Side-chain recognition in a minibinder for RaiA

The target is the ribosome-associated translation inhibitor RaiA from Catellatospora, or possibly one domain of it, and the binder is a 90-residue miniprotein. All structures and binding effects described here are computed rather than measured, and may be mistaken.

Target sequence: MTSPVLADHPVQVRTYGRVPAELISYAARKVEVVLRHAPAPVLLVRIKLSHDRGAAPSEACVRVDVDVNGADVHVRAAAPTLIEAVDLMQRRLRARVQRVHRR

Starting design: MKVELKIAFDNQELYLTRDDIKDLEAFLLFSPFLIFIFNGKGGAYPEEAFAALKKAKTDEERKEAIKKLVEEILKKNGIKDVEVEFEEIN

Folding the sequences together gives this model.
């Protein structure tokens, strides 16, 4: 079956740094699980995954921007691993999507 | 020099940013990247595109070979209207 990255609505995924391929699919699937229950049509999803290897202590970061019928939902999460960051992002995204008021 | 590959199809856009062209090549060749994208669809990789990649002598030839490889894999898996391009990085 087609993965969540190949979803029916517009999806942009951007990666930076040491992001394994399976984490891209994982993040997209976690986002899609939330958006399946959105209270209005999803017009665009933007996902950014990063795990920078700079001089400072590195950590994984996930940012998600969703347009729910004109209402912008923005979520970010950071954690020592991408899996943890994605799971935290999903929890936060679910909470905020449930509060979206349509116009 | 960092590189970013844009893969666009249907209403989806995927941007892969890697440390250099060879890192991107290794990611595409030795990672099950496209298998994860297609959720376990295991297609044969196009041998002609692999051969072109191995024959590339310049970064420009390598970029062109990578674009063709990704395009052919997606098209062989039924994806139409594929656009694969390297993006400028600030």
């Amino acid at each position: 079956m087609t993965s969540p990255v190949l979803a029916d609505h517009p999806v942009q995924v951007r990666t930076y740094g040491r992001v394994p391929a399976e984490l891209i699919s994982y993040a997209a699937r976690k986002v899609e699980v939330v958006l399946r229950h959105a209270p209005a049509p999803v017009l665009l999803v933007r996902i950014k995954l990063s795990h920078d290897r700079g001089a400072a202590p590195s950590e994984a970061c996930v940012r998600v921007d969703v347009d729910v019928n004109g209402a912008d939902v923005h979520v970010r999460a950071a954690a020592p691993t991408l899996i943890e960051a994605v799971d935290l992002m999903q929890r936060r995204l679910r909470a905020r999507v449930q509060r979206v008021h349509r116009r | 020099m960092k590189v970013e590959l844009k893969i666009a199809f249907d209403n989806q856009e995927l941007y892969l940013t890697r440390d250099d062209i060879k890192d991107l090549e290794a990611f595409l060749l030795f990672s099950p990247f496209l298998i994860f994208i297609f959720n376990g669809k295991g297609g044969a990789y196009p041998e002609e595109a692999f051969a072109a990649l191995k024959k590339a002598k310049t970064d420009e030839e390598r970029k062109e070979a990578i674009k063709k490889l990704v395009e052919e894999i997606l098209k062989k898996n039924g994806i139409k209207d594929v656009e694969v391009e390297f993006e400028e990085i600030n």

The starting design lays its second strand alongside the target's strand from V11 to Y16, pairing backbone to backbone. Binder E4 forms a salt bridge with target R14, while binder F27, F33 and F36 gather around A21 on a neighbouring target helix. Each new design is made from the best so far, called the template, and compared with it. Substitutions always refer to the binder.

The first design is Q12F+Y15F+S31E. Binder Q12 rests on target V5 and V11, Y15 pairs with the target strand and leans on its R14, and S31 grazes target A21. Carrying these substitutions, the binder is predicted to improve in binding, and it becomes the template. F12 lies on target V11 and V13, F15 keeps the pairing and packing, and E31 brushes target P20 and A21. A phenyl ring plausibly suits the valines better than a polar amide does, though its contribution is not isolated.

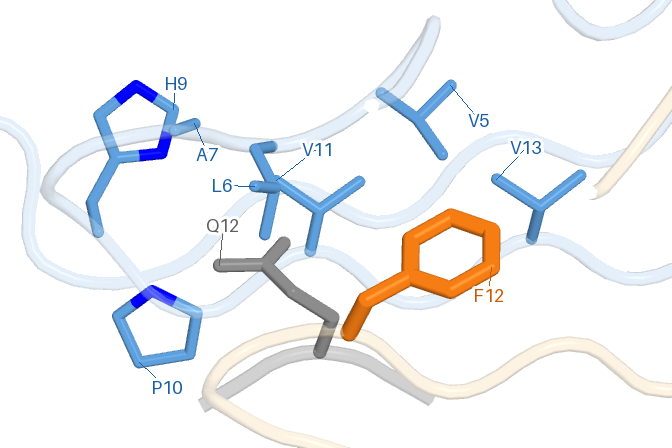
Q12F near target V5, V11 and V13, with the old side chain gray, the new one orange and target residues blue. Here and below, any dashes link polar atoms that lie close in one sampled model; the text follows the consensus of the predictions, so the two can differ.

N11K alters a loop residue that touches target H9 and shares a backbone hydrogen bond with target V11. Once it is made, the predicted interaction is undermined, and the template stays. The variant has no reliable placement on the target, so its contacts offer no explanation.

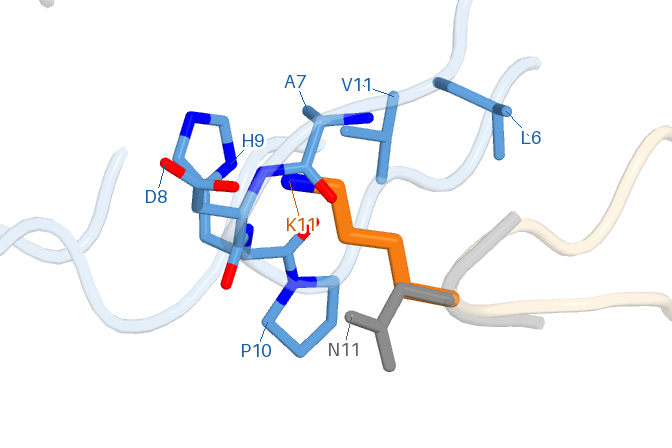
N11K near target D8, H9 and P10, with the variant laid onto the earlier design's pose.

In K2Q+E4K+E13L, binder K2 hydrogen-bonds to target Y16, E4 makes the salt bridge with target R14, and E13 pairs with the strand and hydrogen-bonds to target Q12. The expected effect is that binding gets much weaker, with no dependable pose. Lysine at position 4 would face a like charge, and leucine at 13 cannot make a side-chain hydrogen bond; either could contribute.

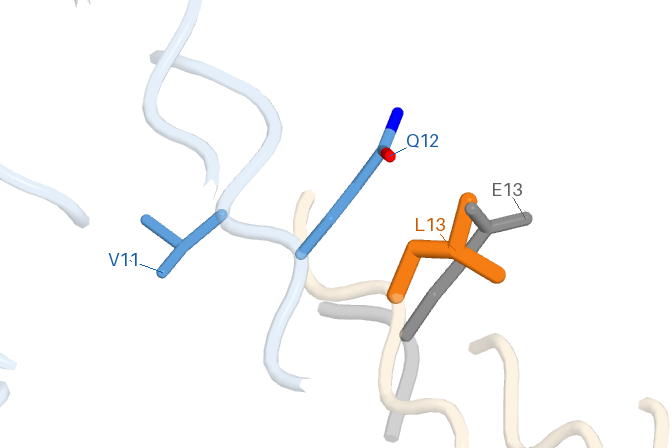
E13L beside target V11 and Q12.

L14A+I35T replaces a leucine lying against target V13 and I24 and an isoleucine against target A21. Within the binder, these changes decrease the predicted affinity, and its position becomes uncertain. Both remove nonpolar bulk, which probably leaves this hydrophobic surface less well covered.

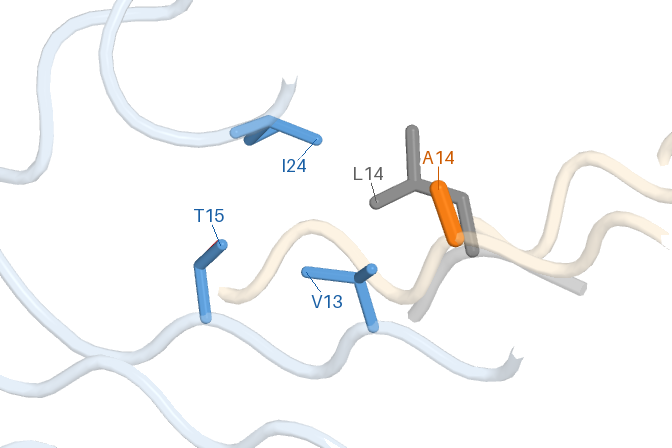
L14A near target V13, T15 and I24.

L16Q+E31R involves residues at the fringe of contact, binder L16 by target T15 and E31 by target P20 and A21. Bearing these substitutions, the binder is predicted to bind far less strongly, without settling into a clear pose. Such light contacts hardly explain the loss. The leucine may support the binder's own fold, or the charge reversal may be unwelcome.

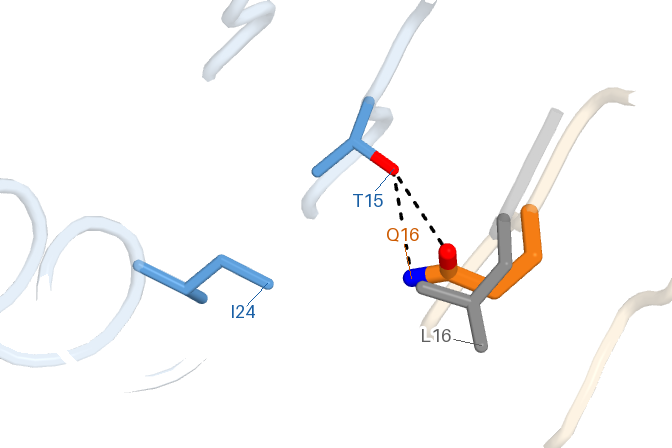
L16Q near target T15 and I24.

N11K+T17V changes both ends of the paired segment. Binder N11 sits by target H9 and V11, while T17 touches target Y16 and bonds to the backbone of T15 through both main chain and side chain. Carrying the pair, the binder is improved in predicted binding and becomes the template. K11 reaches target D8 and hydrogen-bonds to its backbone, and V17 retains the main-chain pairing and the contact with target Y16. Since N11K alone was unfavorable, the gain presumably depends on valine, a good strand former, either itself or in combination with the lysine.

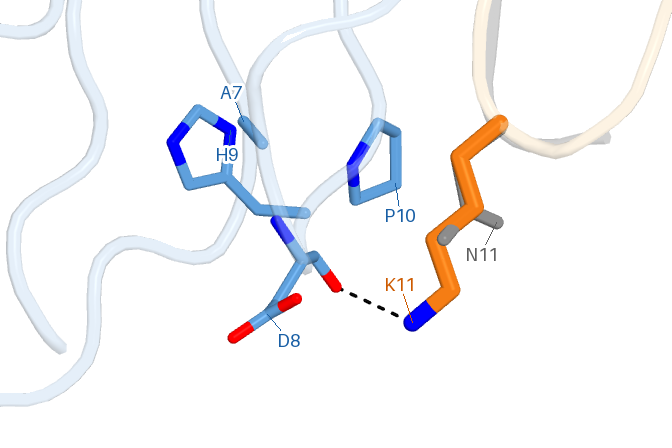
N11K beside target A7, D8, H9 and P10.

Next comes K2Y+L16S+V17Q. Binder K2 now has no lasting target contact, L16 skims target T15, and V17 pairs with that residue and rests on target Y16. Once these substitutions are made, the predicted interaction is severely undermined, and no trustworthy pose emerges. Two adjacent nonpolar residues turn polar, which may loosen the strand that the binder presents.

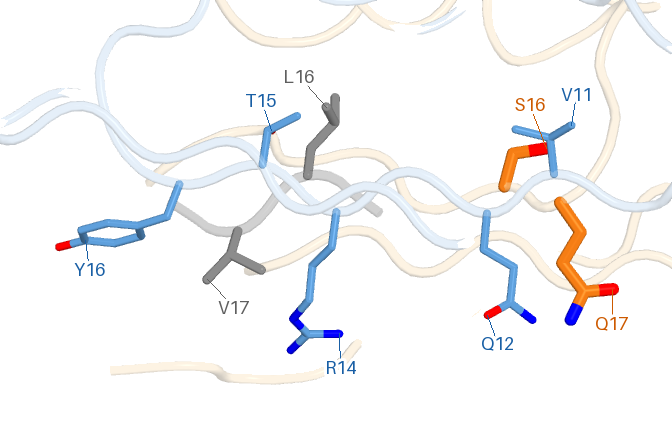
V17Q and L16S near target R14, T15 and Y16, with the variant laid onto the earlier design's pose.

F9I+F33M exchanges two phenylalanines, the first touching target V5 and the second target A21. The predicted effect is that binding gets stronger, and this design becomes the template. M33 still meets target A21, I9 makes no persistent contact, and binder I37 gains a backbone hydrogen bond to target S3. These contacts do not clearly explain the gain, but neither site appears to need a ring.

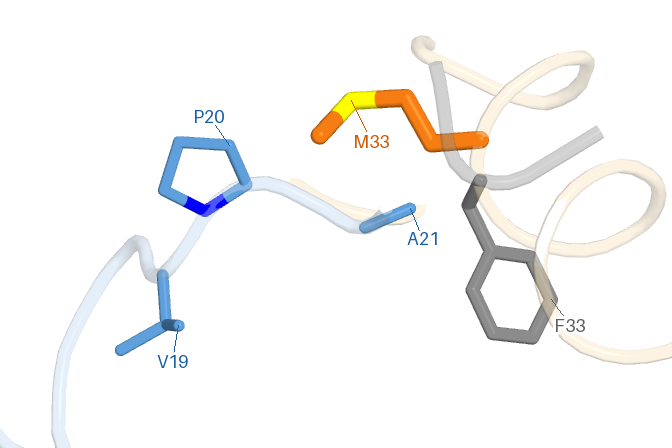
F33M beside target V19, P20 and A21.

In R18Q+F27Y+M33L+L74M, binder R18 hydrogen-bonds to the backbone of target G17 but lies close to the target's own R18. Binder F27 only skirts target R18 and V19, M33 touches target A21, and L74 has no regular contact. Within the binder, these changes increase the predicted affinity, and all pass into the template. Q18 keeps the bond to target G17 without the like-charge encounter, while Y27 settles against target R18 and V19 and hydrogen-bonds to the V19 backbone. L33 still covers target A21, and M74 stays out of contact. Relieved repulsion and the added hydrogen bond are both plausible causes.

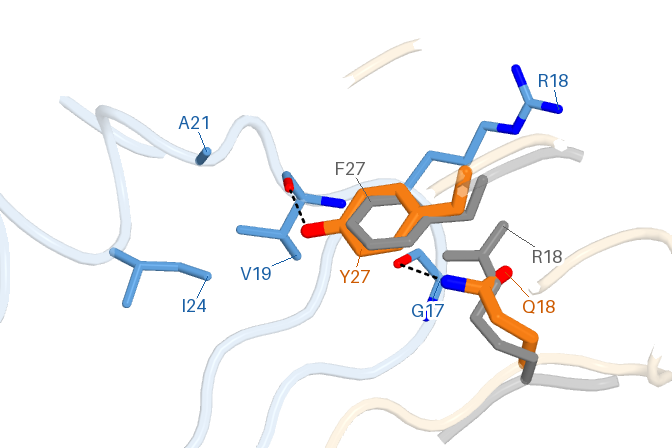
F27Y and R18Q near target G17, R18 and V19.

K11N+Q18L+Y27F acts on binder residues that hydrogen-bond to the target backbone at D8, G17 and V19, respectively. Bearing these substitutions, the binder is expected to bind much less strongly, and it cannot be placed with confidence. Leucine and phenylalanine have no side-chain donor, and asparagine has less reach than lysine, so several polar anchors may go at once.

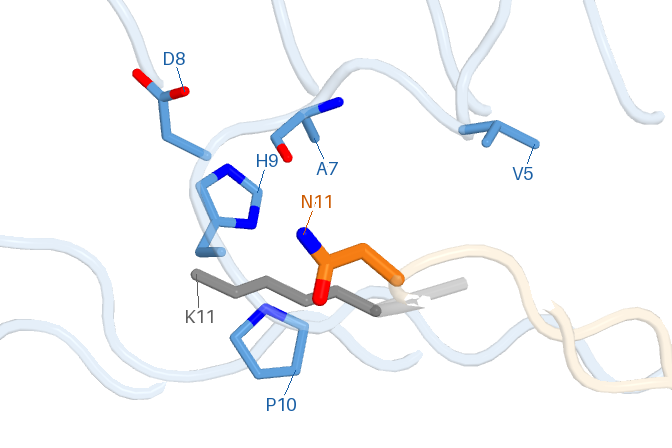
K11N near target D8, H9 and P10, with the variant laid onto the earlier design's pose.

Q18V changes only the glutamine that touches target G17 and bonds to its backbone. Carrying it, the binder is greatly impaired in predicted binding and has no well-defined pose. Valine is short, branched and unable to supply that bond, which suggests that this part of the target loop needs a polar partner with some reach.

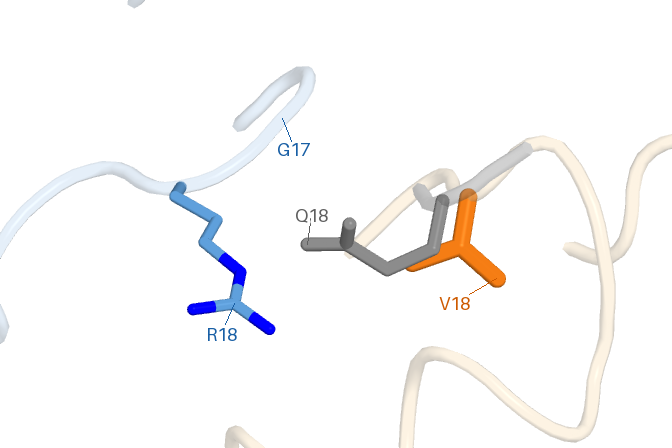
Q18V beside target G17 and R18, with the variant laid onto the earlier design's pose.

F15L+L16D falls within the paired strand, where binder F15 lies on target Q12 and R14 and L16 just reaches target T15. Once it is made, the modelled interaction is sharply weakened, leaving the pose unresolved. Leucine lacks a flat face to lay against arginine, and aspartate is a poor strand former. Three polar replacements at position 16 have now fared poorly, though always alongside other substitutions.

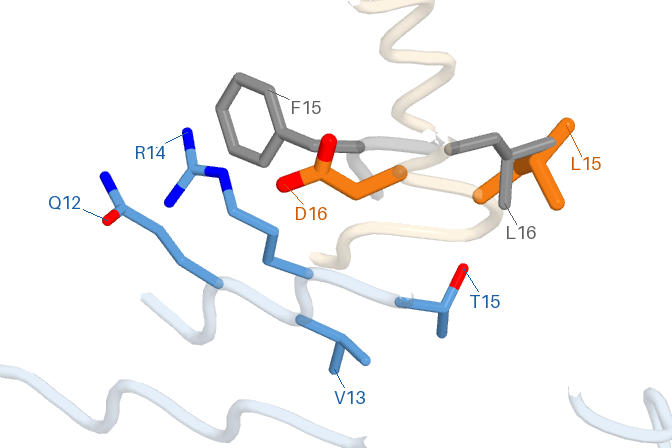
F15L and L16D along target Q12 to T15, with the variant laid onto the earlier design's pose.

F15T+Q18I+Y27K+L33A spans the interface: binder F15 meets target Q12 and R14, Q18 meets target G17, Y27 target R18 and V19, and L33 target A21. The predicted effect is that binding gets far weaker, and no credible placement is found. Lost packing, lost hydrogen bonding and a lysine near target R18 are all possible causes that cannot be separated.

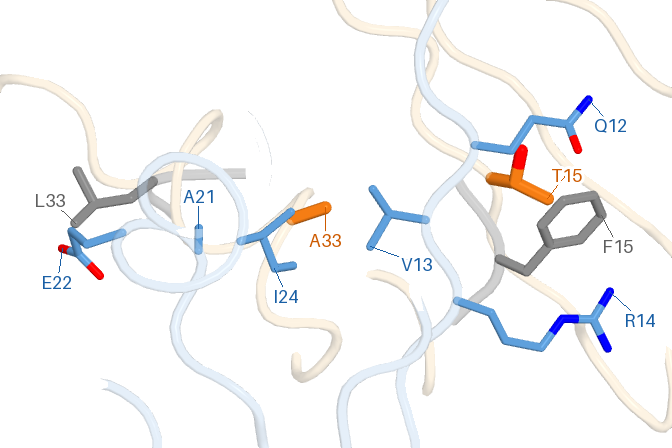
F15T and L33A near target Q12, R14, A21 and I24.

K11R+L14M replaces the lysine that contacts target D8, H9 and V11 and the leucine against target V13 and I24. Within the binder, these changes greatly decrease the predicted affinity, and the pose is no longer secure. Both preserve general chemical character, so shape may matter at one or both sites, but no contacts are available to confirm this.

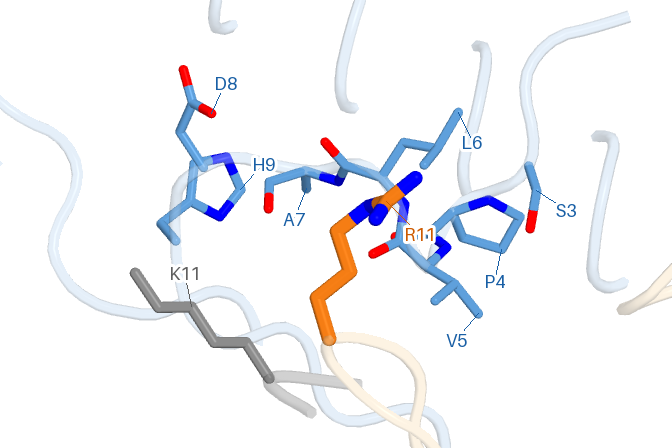
K11R near target A7, D8 and H9, with the variant laid onto the earlier design's pose.

Y27I changes only the tyrosine that lies against target R18 and V19 and bonds to the V19 backbone. Bearing this substitution, the binder is predicted to bind less strongly. I27 still touches target R18 but loses both interactions with V19, suggesting that the length and hydroxyl of tyrosine provide what a nonpolar contact alone cannot.

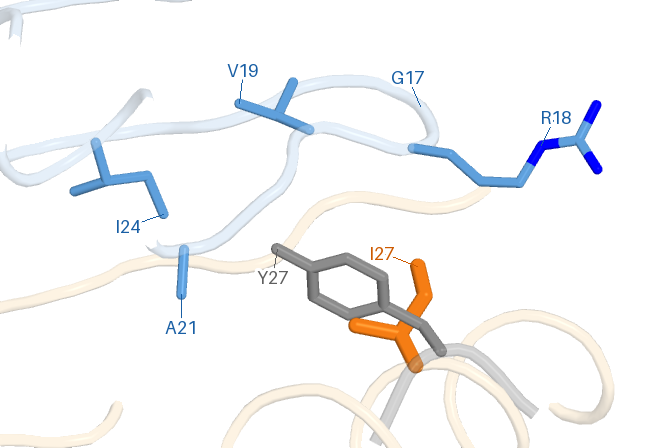
Y27I near target G17, R18 and V19.

N39D affects a loop residue with no sustained target contact. Carrying it, the binder is improved in predicted binding and becomes the template. D39 also stays clear of the target, but binder I9 now touches target V5, and E31 rests on target P20 and hydrogen-bonds to the A21 backbone. The effect seems indirect, perhaps through loop geometry or overall charge.

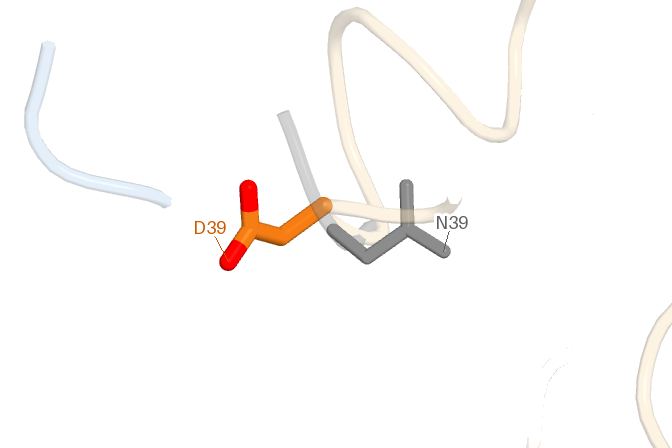
N39D, with no target residue close enough to be drawn.

In F12K+V17T+Q18F+G40N, binder F12 covers target P4, V5, V11 and V13, V17 pairs with target T15 and G17 and touches Y16, Q18 bonds to target G17, and G40 makes no consistent contact. Once these substitutions are made, the predicted interaction is badly undermined. The binder shifts, and K12 trades the broad nonpolar contact for a hydrogen bond to the target V5 backbone. F18 touches target G17 and R18 without a hydrogen bond, while T17 keeps the pairing and N40 stays out of contact. The changes at 12 and 18 are the likeliest causes.

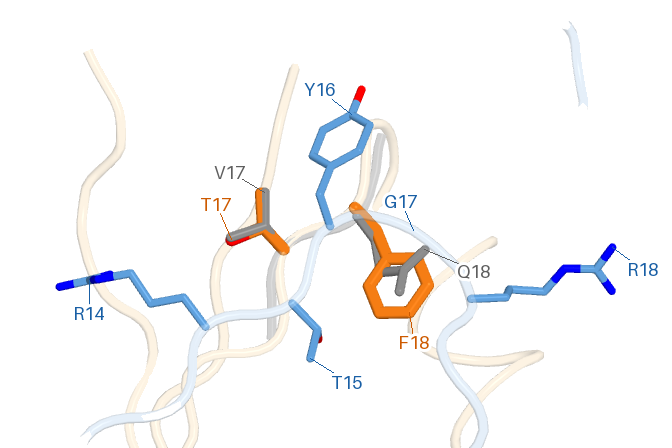
V17T and Q18F near target T15, Y16, G17 and R18.

F15H+Y27H replaces the ring on target R14 and the ring on target R18 and V19. The expected effect is that binding gets weaker. H15 keeps the strand pairing and adds a hydrogen bond to target R14, but H27 loses target V19, and binder E13 and E31 lose hydrogen bonds to target Q12 and A21. As with isoleucine, a shorter residue at 27 appears to fall short of the target backbone, so histidine at 15 cannot be judged separately.

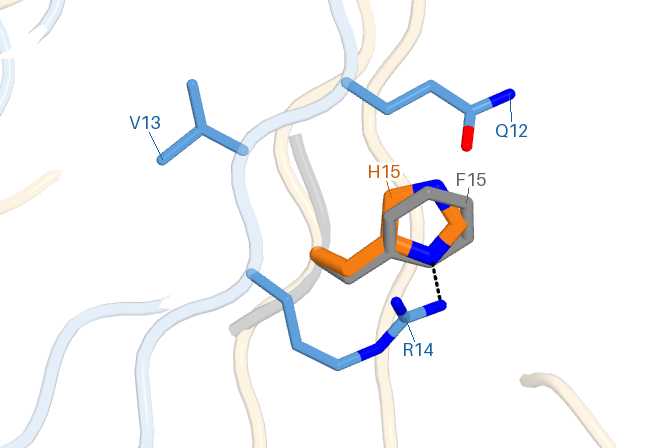
F15H beside target Q12, V13 and R14.

Q18A+I37E replaces the glutamine bonded to target G17 and an isoleucine that touches target I24 and makes a backbone hydrogen bond to target S3. Within the binder, these changes decrease the predicted affinity. The pose moves, and neither new residue holds a target contact. Alanine probably cannot reach the loop, and glutamate is a poor chemical match for target I24.

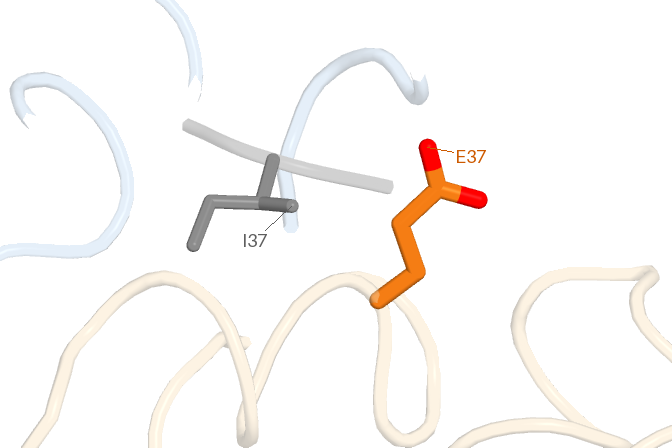
I37E, with the old binder laid onto the new pose and no target residue close enough to be drawn.

The best design overall is the template established by N39D. Relative to the start it carries F9I+N11K+Q12F+Y15F+T17V+R18Q+F27Y+S31E+F33L+N39D+L74M, and it is predicted to bind far better, with a confidently modelled interface.

Final design: MKVELKIAIDKFELFLVQDDIKDLEAYLLFEPLLIFIFDGKGGAYPEEAFAALKKAKTDEERKEAIKKLVEEIMKKNGIKDVEVEFEEIN

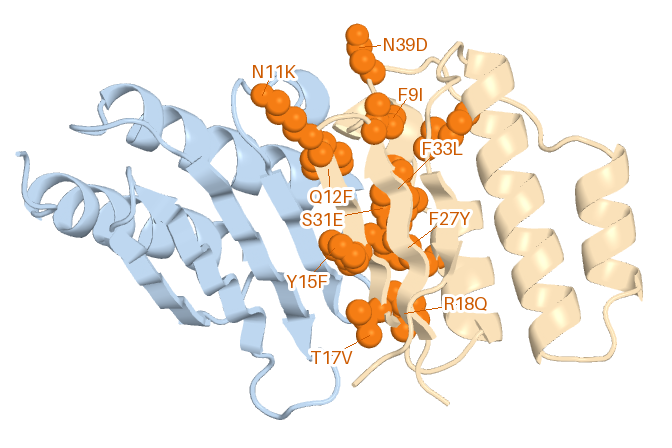
The final complex, with the target pale blue, the binder pale orange and side chains that differ from the start as orange spheres.

The predictions favor a binder that pairs with the target backbone from V11 to G17 and covers the nonpolar surface beside it. On the binder, that means phenylalanine at 12 over target P4, V5, V11 and V13, leucine at 14 and 16, valine at 17, and hydrophobic residues at 33, 36 and 37 against target A21 and I24. Target R14 is met by an acid at binder position 4 and a ring at 15, and target Q12 by glutamate at 13. Lysine at 11 is supported only in company with valine at 17. Most of these preferences rest on contacts and combined substitutions, and are correspondingly tentative.

Single substitutions give firmer support to glutamine at 18 and tyrosine at 27, which hydrogen-bond to the target backbone at G17 and V19, and to aspartate at 39, whose role is unexplained. The predictions disfavor nonpolar residues at 18, shorter ones at 27, small or polar replacements for the hydrophobic side chains, and probably positive charge facing the target's arginines.